A minibinder against a Knr4/Smi1-like protein

Our starting design is a 74-residue minibinder that lays two helices and neighbouring loops against a Knr4/Smi1-like domain-containing protein from Bacteroidota. Nothing here has been tested at the bench: structures and effects on binding alike come from computation.

The target, possibly one domain of the protein: MKDFENILIENGWKKHIENSENSSLIFEDIEKMIGFKLPDDYSEYVQNFYGGENFIGNEYIILWDLNDLVEYNQDYEIIQNLKNIIGIGGNGGGEFIGIEYLKDSEYRIVLCPLIGMNEKDFMEIGSSFSDFLMRLQLGKNWFK

The starting binder: MKRRYPEELTKKEIDKLADIFERDVKRFERLNGVRLSDEEVIERIAQGLGAAVYYYLTPEEFEELIRRVKEKRR

A model of the two together, with the target as the first chain:
């Protein structure tokens, strides 16, 4: 099993020097806002890494900081327009990367336009946060 | 090829897209401790739009987008 943290570090993401208890409170607020628990692998990432942006494989990836998740999701109206999803970043081209809750603690990672937001336009780009990063590291593109 | 944005963007939609790109640029500038020139901002936006194969803006939409991004950066 590949360590998704190594993928991020190899592509320039930086870990926190020290964890903060405030992360738990922010995390609870996020889960209250979205109505579902975040998956464990993303939760591990977002609590232990600063946000960042870079190419991973052939695609440009922006991942937001934990402290910015509520603001981005509200300002882009992601929660307002869509259900069972949270935006976690983007591709630099006007689309957001989201975690969609499916059911029974199952998730997928999707790409969706920020303008004209609709579930019909979700494109699956991973079966988990870890899988999403692994697909990119292996050179997969959004449309393959 | 299929345009993933609405077929015709309203001015409100162009303004929202400008907010999105301005925020992306501001974030990049903060993370890297730099200030991008207008030309670098335009190039970055064009590259982002082009990387999303199904995104087309008309020249008029692109010009309006860039104008609004520049205004928001002031």
């Amino acid at each position: 099993m590949k360590d998704f943290e190594n993928i991020l570090i190899e592509n320039g993401w930086k870990k926190h020097i020290e964890n903060s208890e405030n992360s738990s409170l922010i995390f609870e607020d996020i889960e209250k806002m979205i109505g579902f628990k975040l998956p464990d692998d993303y939760s591990e990432y977002v609590q232990n890494f600063y946000g960042g942006e870079n190419f991973i494989g052939n695609e440009y990836i922006i991942l937001w900081d934990l402290n910015d998740l509520v603001e981005y999701n509200q300002d882009y109206e992601i929660i307002q327009n869509l259900k069972n999803i949270i935006g976690i970043g983007g591709n630099g081209g006007g689309e957001f990367i989201g975690i969609e809750y499916l059911k029974d603690s199952e998730y997928r990672i999707v790409l969706c336009p920020l303008i004209g937001m609709n579930e019909k336009d979700f494109m699956e780009i991973g079966s988990s946060f870890s899988d999403f990063l692994m697909r990119l590291q292996l050179g997969k593109n959004w449309f393959k | 090829m299929k345009r993933r944005y609405p077929e015709e963007l309203t001015k409100k939609e162009i303004d929202k897209l400008a907010d999105i790109f301005e925020r992306d640029v501001k974030r990049f500038e903060r993370l890297n401790g730099v200030r991008l020139s207008d030309e670098e901002v335009i190039e970055r936006i064009a590259q982002g739009l082009g990387a999303a194969v199904y995104y087309y803006l008309t020249p008029e939409e692109f010009e309006e987008l860039i104008r609004r991004v520049k205004e928001k950066r002031r």

The binder's first helix runs from the target's Ile115, past Tyr76, to acidic residues including Glu53, Glu71 and Asp75. Its second helix passes the target's Gly92 and Gly93, and its N-terminal loop reaches the target's Glu95 and Pro113.

Each round alters the best design so far, the reference. Swapped residues always belong to the binder, and the partners they touch to the target.

1. We begin with p.Leu17Arg, p.Asp24Phe and p.Phe28Leu, all in the first helix. Leu17 rests on Ile115, Asp24 grazes Ile62, Tyr76 and Gly92, and Phe28 lies against Glu53. The variant is predicted to bind far more weakly. It has no reliable placement, so we cannot read new contacts, but a charge beside the hydrophobic Ile115 is one plausible cost.

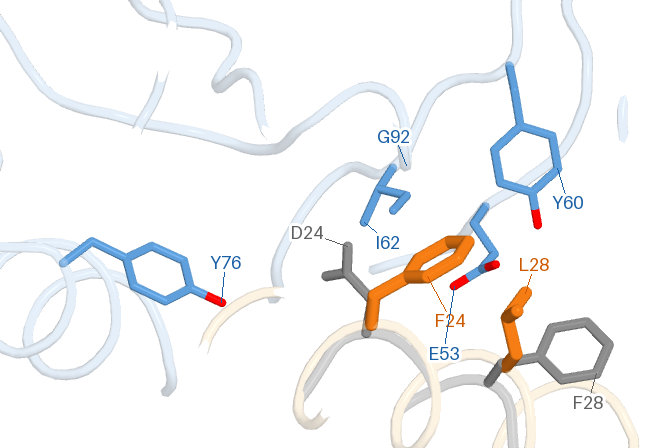
The swaps p.Asp24Phe and p.Phe28Leu, overlaid on the earlier pose near the target's Glu53, Ile62 and Tyr76, with old side chains gray, new ones orange and target residues blue. Each close-up shows one of several predicted models, with close polar atoms joined by dashes; the text counts only contacts that most of the models share.

2. Next come p.Phe21Asn, p.Arg23Trp, p.Gly48Ala and p.Leu49Gln. Phe21 covers Gly93, while Arg23 forms salt bridges with Glu71 and Asp75 and leans on Tyr72 and Tyr76. In the second helix, Gly48 skims Gly92 and Gly93, and Leu49 brushes Gly93. Together the swaps are predicted to weaken binding. The pose shifts: Asn21 only grazes Gly92, Ala48 presses against it, and Gln49 has no lasting partner. Trp23 keeps the arginine's neighbours but cannot pair with their charges, a likely loss.

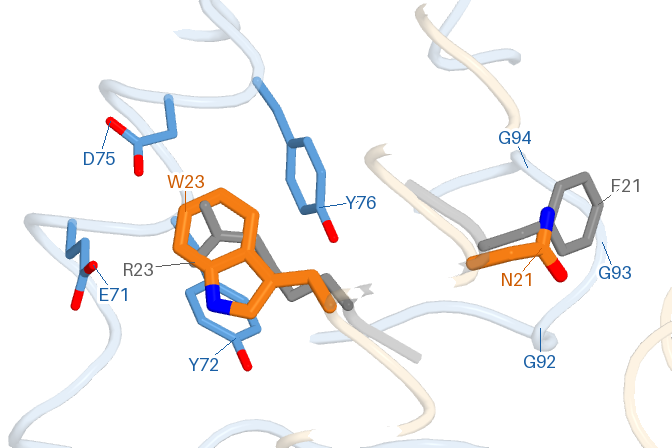
The swaps p.Arg23Trp and p.Phe21Asn, with the target's Glu71, Asp75, Tyr76 and Gly93.

3. Now take p.Leu17Phe, p.Arg44Met and p.Leu49Ile. The leucines touch Ile115 and, faintly, Gly93; Arg44, in the second helix, pairs with Glu53. This design is expected to be a much weaker binder, and no dependable pose emerges. Methionine cannot form that salt bridge, and phenylalanine may be too bulky beside Ile115.

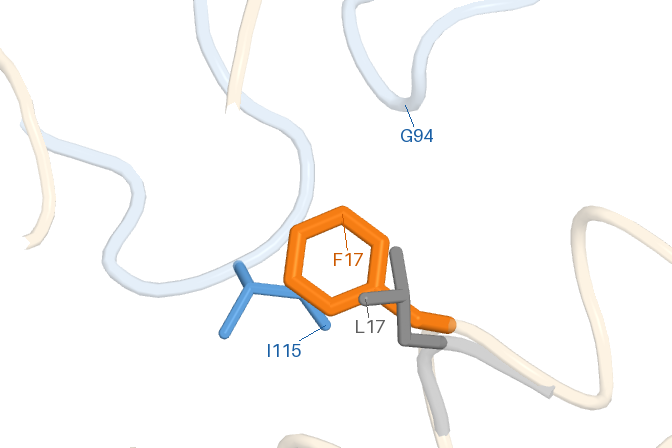
The swap p.Leu17Phe, overlaid on the earlier pose by the target's Gly94 and Ile115.

4. This round combines p.Ile20Tyr and p.Gly48Thr. Ile20, in the first helix, nestles among Tyr76, Leu114 and Ile115, and Gly48 sits by the target's glycines. The pair is predicted to weaken binding sharply. Yet Tyr20 keeps those partners and hydrogen-bonds to the Tyr76 backbone, and Thr48 meets Gly92. The binder's Pro6 does leave the target's Ile115 and Gly116. Crowding is possible, but the contacts hardly explain so large a drop.

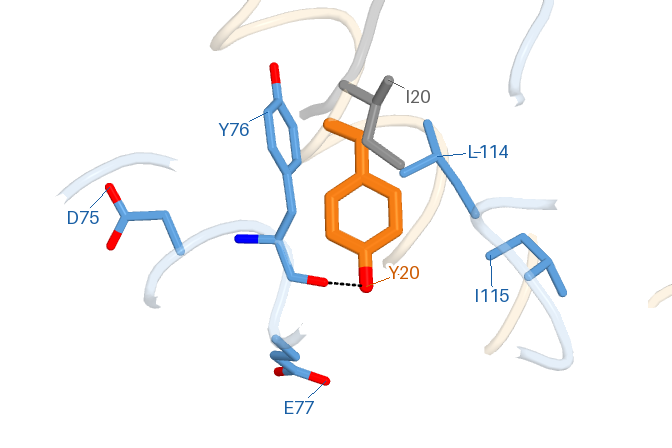
The swap p.Ile20Tyr among the target's Tyr76, Leu114 and Ile115.

5. We turn to p.Pro6Arg, p.Glu13Leu and p.Tyr54Leu. Pro6, in the N-terminal loop, touches Ile115 and Gly116; Glu13, in the first helix, touches Ile115; Tyr54, in the loop after the second helix, meets Phe143. The result is predicted to bind much more weakly. Its position is uncertain, so we cannot tell which lost side chain matters.

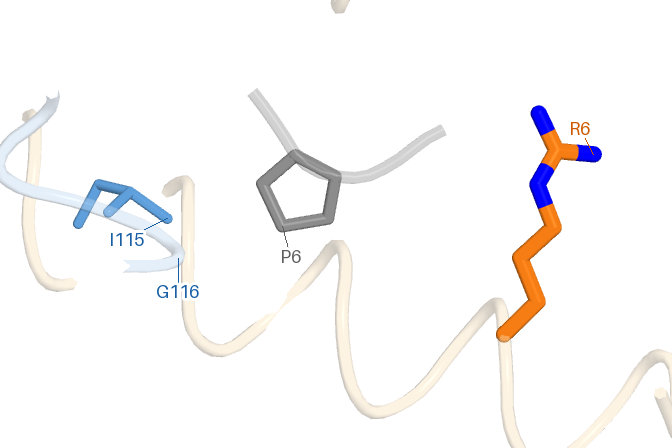
The swap p.Pro6Arg, overlaid on the earlier pose near the target's Ile115 and Gly116.

6. Here we have p.Arg4Lys, p.Leu9Ala, p.Phe28Tyr and p.Gly48Asn. Arg4 pairs with Glu95, rests on Pro113 and hydrogen-bonds to the Asp121 backbone. Nearby Leu9 brushes Ile115, Phe28 lies on Glu53, and Gly48 skims the glycines. A far weaker binder is expected, with no trustworthy pose. Again position 48 gains a side chain, perhaps where room is scarce, though any swap could contribute.

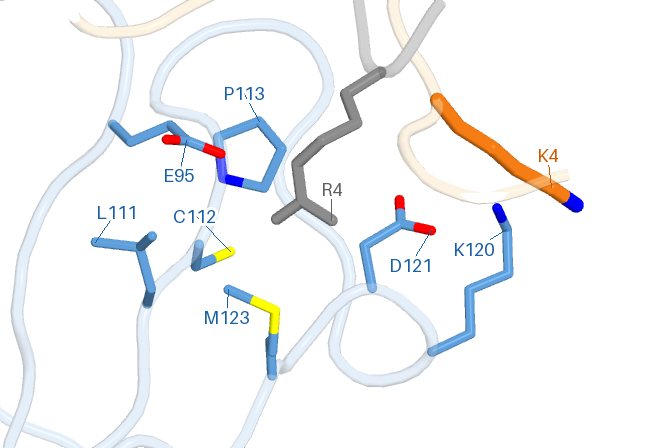
The swap p.Arg4Lys, with the target's Glu95, Pro113 and Asp121.

7. Consider p.Ile20Ser with p.Gly48Ser, changing the residues that face the Tyr76 patch and the glycine loop. These are predicted to weaken binding greatly, and the binder finds no convincing placement. Serine probably leaves the hydrophobic patch underfilled. However, both rounds that alter position 20 also alter 48, so their effects remain entangled.

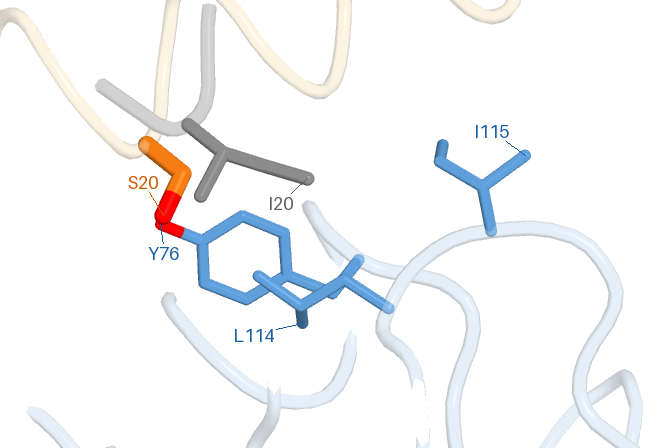
The swap p.Ile20Ser beside the target's Tyr76, Leu114 and Ile115.

8. The next swaps are p.Lys2Arg, p.Leu17Ile and p.Ala51Asn. Leu17 touches Ile115; neither Lys2 nor Ala51, at the end of the second helix, has a regular partner. This variant is predicted to bind more tightly and becomes the reference. Arg2 stays free, Ile17 keeps Ile115, and Asn51 forms hydrogen bonds with Asn91, plausibly anchoring the helix end. The pose shifts: the binder's Arg4 releases the target's Glu95, and the binder's Val53 now bonds to that residue through its backbone. Round 2 shows this exchange too, so it alone cannot explain the gain.

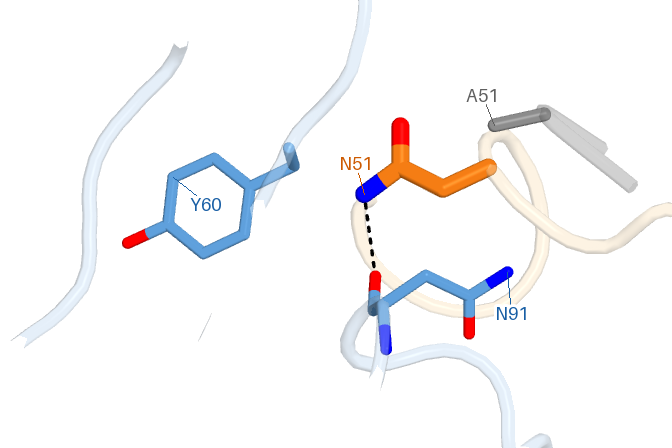
The swap p.Ala51Asn near the target's Tyr60 and Asn91.

9. On this reference we try p.Arg44Tyr, p.Gly48Leu and p.Tyr54His. Arg44 pairs with Glu53, and Gly48 now shares a backbone hydrogen bond with Gly93. Tyr54 bonds to Glu95 and Asp121 and lies across Leu111, Cys112, Pro113 and Met123. The design is expected to be a far weaker binder. In a shifted pose, Tyr44 offers Glu53 only a hydrogen bond, Leu48 meets Tyr60 and Gly92 but loses the backbone bond, and His54 holds nothing steadily. Losing the tyrosine's broad footprint probably contributes.

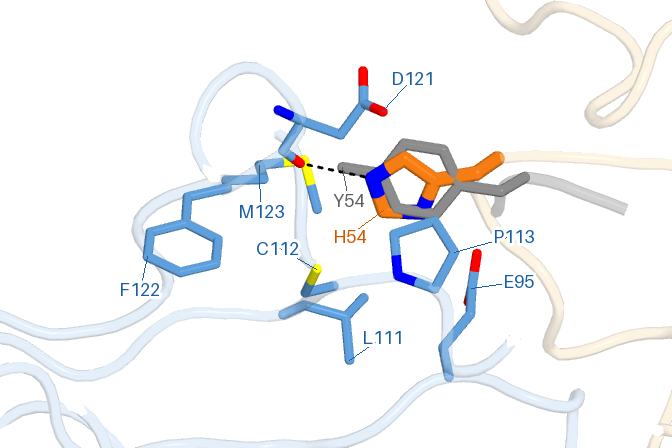
The swap p.Tyr54His, with the target's Glu95, Leu111, Pro113 and Met123.

10. Now come p.Arg27Phe, p.Arg30His and p.Asn51Phe. These first-helix arginines pair with Glu53 and Asp68 respectively, and both contact Tyr72; Asn51 bonds to Asn91. The variant is predicted to bind far more weakly, without a credible pose. Removing positive charge opposite an acidic surface is a likely cause, as is losing the asparagine's polar side chain.

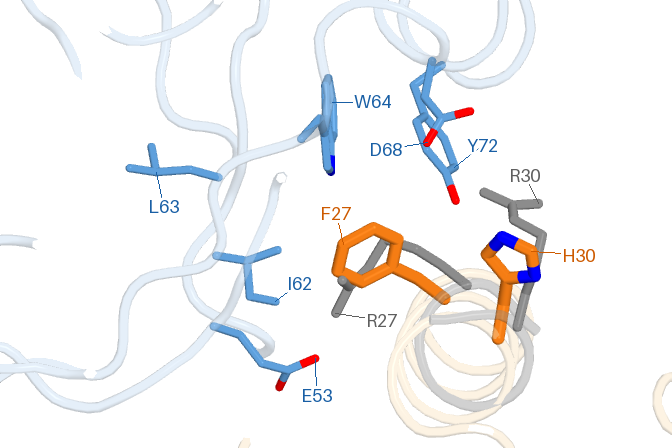
The swaps p.Arg27Phe and p.Arg30His, with the target's Glu53, Asp68 and Tyr72.

11. We then apply p.Ile17Leu, restoring the original residue against Ile115, and p.Ala52Ser, where a loop alanine rests on Gly93. The pair is predicted to strengthen binding, and both carry forward. Leu17 keeps its contact, while Ser52 stays on Gly93 and adds a hydrogen bond to Glu95. A small hydroxyl suits a carboxylate in close quarters, although the binder's Arg23 also regains its salt bridge with the target's Glu71.

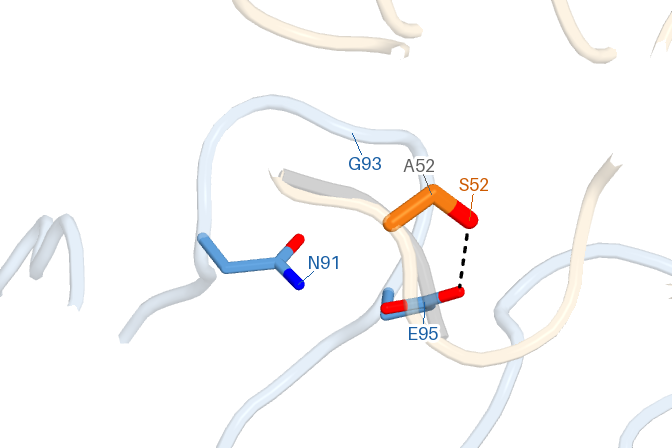
The swap p.Ala52Ser among the target's Asn91, Gly93 and Glu95.

12. Take p.Lys16Leu and p.Tyr55His. Lys16, in the first helix, leans on Ile115. The loop residue Tyr55 covers Gly94, Glu95, Pro113 and Ile115, with hydrogen bonds to the target's backbone. Predicted binding is essentially unchanged, and the reference stays. Leu16 keeps Ile115, but His55 has no persistent contact, and the binder's Asn51 releases the target's Asn91. Small gains at the binder's Arg3 and Ser52 do not clearly explain this tolerance.

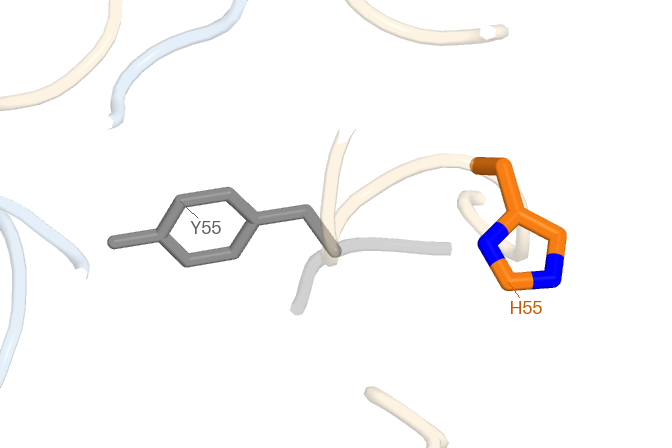
The swap p.Tyr55His, with the old binder overlaid on the new pose and no target residue near enough to draw.

13. Back in the first helix, p.Leu17Ala and p.Phe21Gln replace the residues covering Ile115 and Gly93. This one is expected to be a weaker binder. Ala17 scarcely reaches Ile115, and Gln21 hydrogen-bonds to the Gly92 backbone instead of covering Gly93. The new bond apparently cannot repay the lost hydrophobic surface.

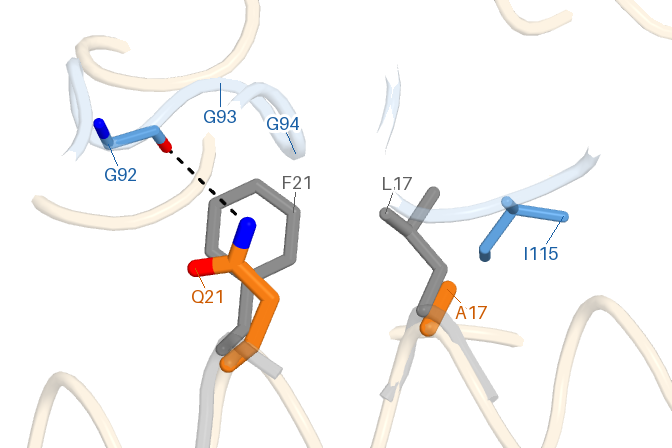
The swaps p.Phe21Gln and p.Leu17Ala, with the target's Gly92, Gly93 and Ile115.

14. This round brings p.Tyr5Lys, p.Pro6Ile, p.Val25Ile and p.Arg44Lys. Tyr5, Pro6 and the first helix's Val25 currently lack stable partners; Arg44 pairs with Glu53. The design is predicted to bind more tightly and takes over as the reference. Lys5 and Ile25 remain unengaged, Ile6 settles on Pro113, and Lys44 keeps the salt bridge while adding a hydrogen bond to Tyr60. The binder's Arg3 and Arg4 also engage the target's Phe143 and Asp121 respectively, so a better seated N-terminal loop may contribute.

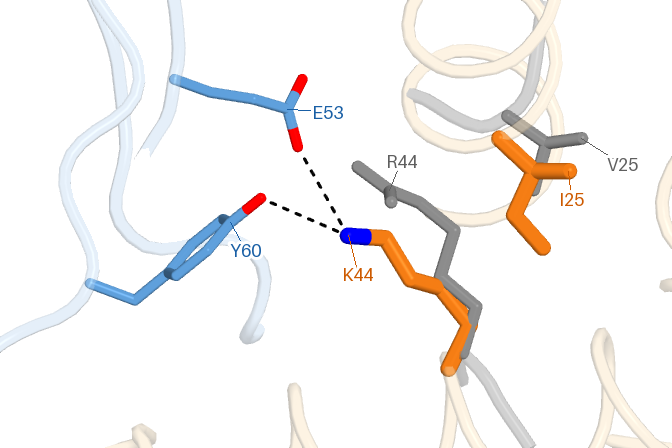
The swaps p.Arg44Lys and p.Val25Ile, with the target's Glu53 and Tyr60.

15. Next are p.Phe21Leu, p.Asp24Tyr and p.Arg27Glu. Phe21 covers Gly93, and Asp24 grazes Ile62, Tyr76 and Gly92. Arg27 pairs with Glu53 and bonds to the backbones of Gly52 and Leu63. The combination is predicted to weaken binding severely. Leu21 merely brushes Gly92, Tyr24 lies against Ile62 and Gly92, and Glu27 bonds to Tyr72 but sits near the negative Asp68. Trading attraction for repulsion is the likeliest problem.

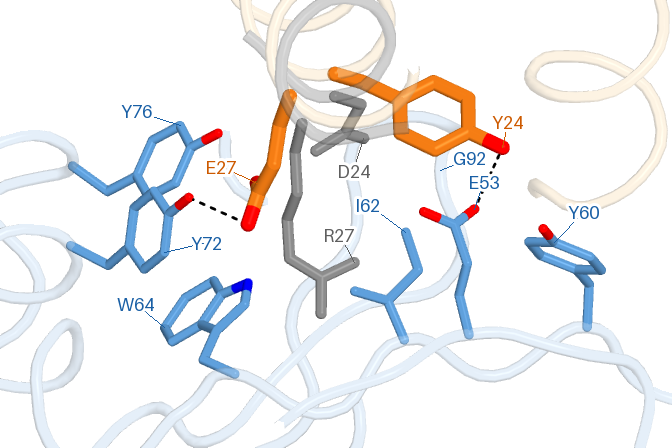
The swaps p.Arg27Glu and p.Asp24Tyr, with the target's Glu53, Ile62, Tyr72 and Gly92.

16. We move to p.Arg3Tyr, p.Asp38Glu and p.Ala46Gln. Arg3 lies on Met123 and Phe143, while the other two, in the second helix, make no regular target contact. The variant is predicted to bind about as well, so the reference stands. Tyr3 covers the same residues, and Glu38 and Gln46 stay free. Position 3 seems to supply surface rather than charge.

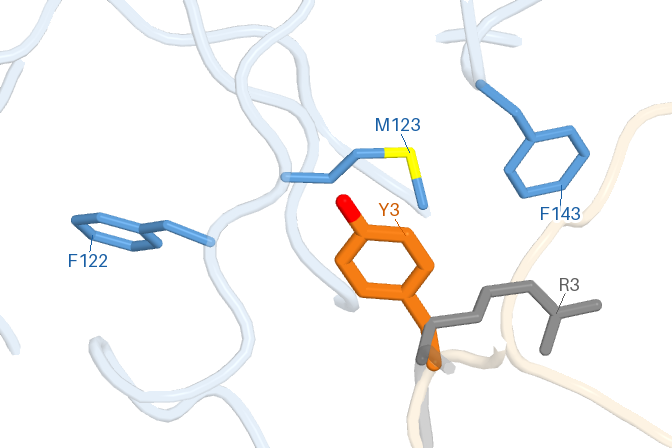
The swap p.Arg3Tyr by the target's Met123 and Phe143.

17. Here the swaps are p.Lys44Arg and p.Val53Ile. Lys44 engages Glu53 and Tyr60. Val53 bonds through its backbone to Glu95 and sits among Leu111, Met123, Trp142 and Phe143. No real change in binding is predicted, and neither swap is kept. Ile53 preserves these contacts, and Arg44 retains the salt bridge without the Tyr60 bond. That bond therefore seems an unlikely main source of the gain in round 14.

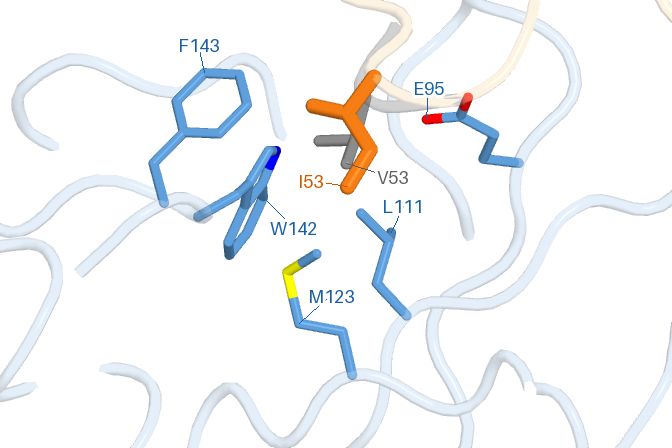
The swap p.Val53Ile among the target's Leu111, Met123, Trp142 and Phe143.

The best design overall comes from round 14. It has a confidently modelled interface and is expected to be a much stronger binder than the start. It carries p.Lys2Arg, p.Tyr5Lys, p.Pro6Ile, p.Val25Ile, p.Arg44Lys, p.Ala51Asn and p.Ala52Ser.

Its sequence: MRRRKIEELTKKEIDKLADIFERDIKRFERLNGVRLSDEEVIEKIAQGLGNSVYYYLTPEEFEELIRRVKEKRR

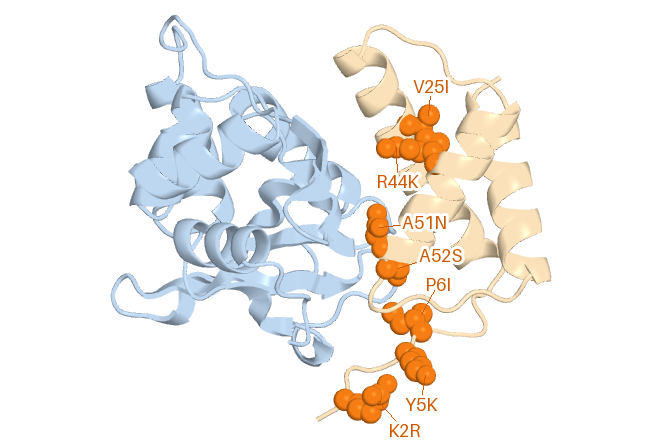
The whole final complex, with the target pale blue, the binder pale orange and side chains that differ from the start as orange spheres.

So what does this target want? Because swaps always come in groups, these preferences are inferences. The predictions favor medium, branched hydrophobic residues at binder positions 17 and 20, against the target's Ile115 and Tyr76 patch, and phenylalanine at 21 over the target's Gly93. Facing the target's acidic residues, they favor arginine at 23 and 27, and lysine or arginine at 44.

Along the binder's second helix and following loop, they favor glycine at 48, hydrogen-bonding Asn51 and Ser52, valine or isoleucine at 53 in the target's hydrophobic cluster, and tyrosine at 54. The binder's Ile6 adds packing on the target's Pro113, while positions 3, 16 and 55 appear more forgiving.

The predictions discourage any side chain at binder position 48, aromatic rings at 24, much larger, smaller or charged residues at 17, and giving up positive charge at 27 or 44.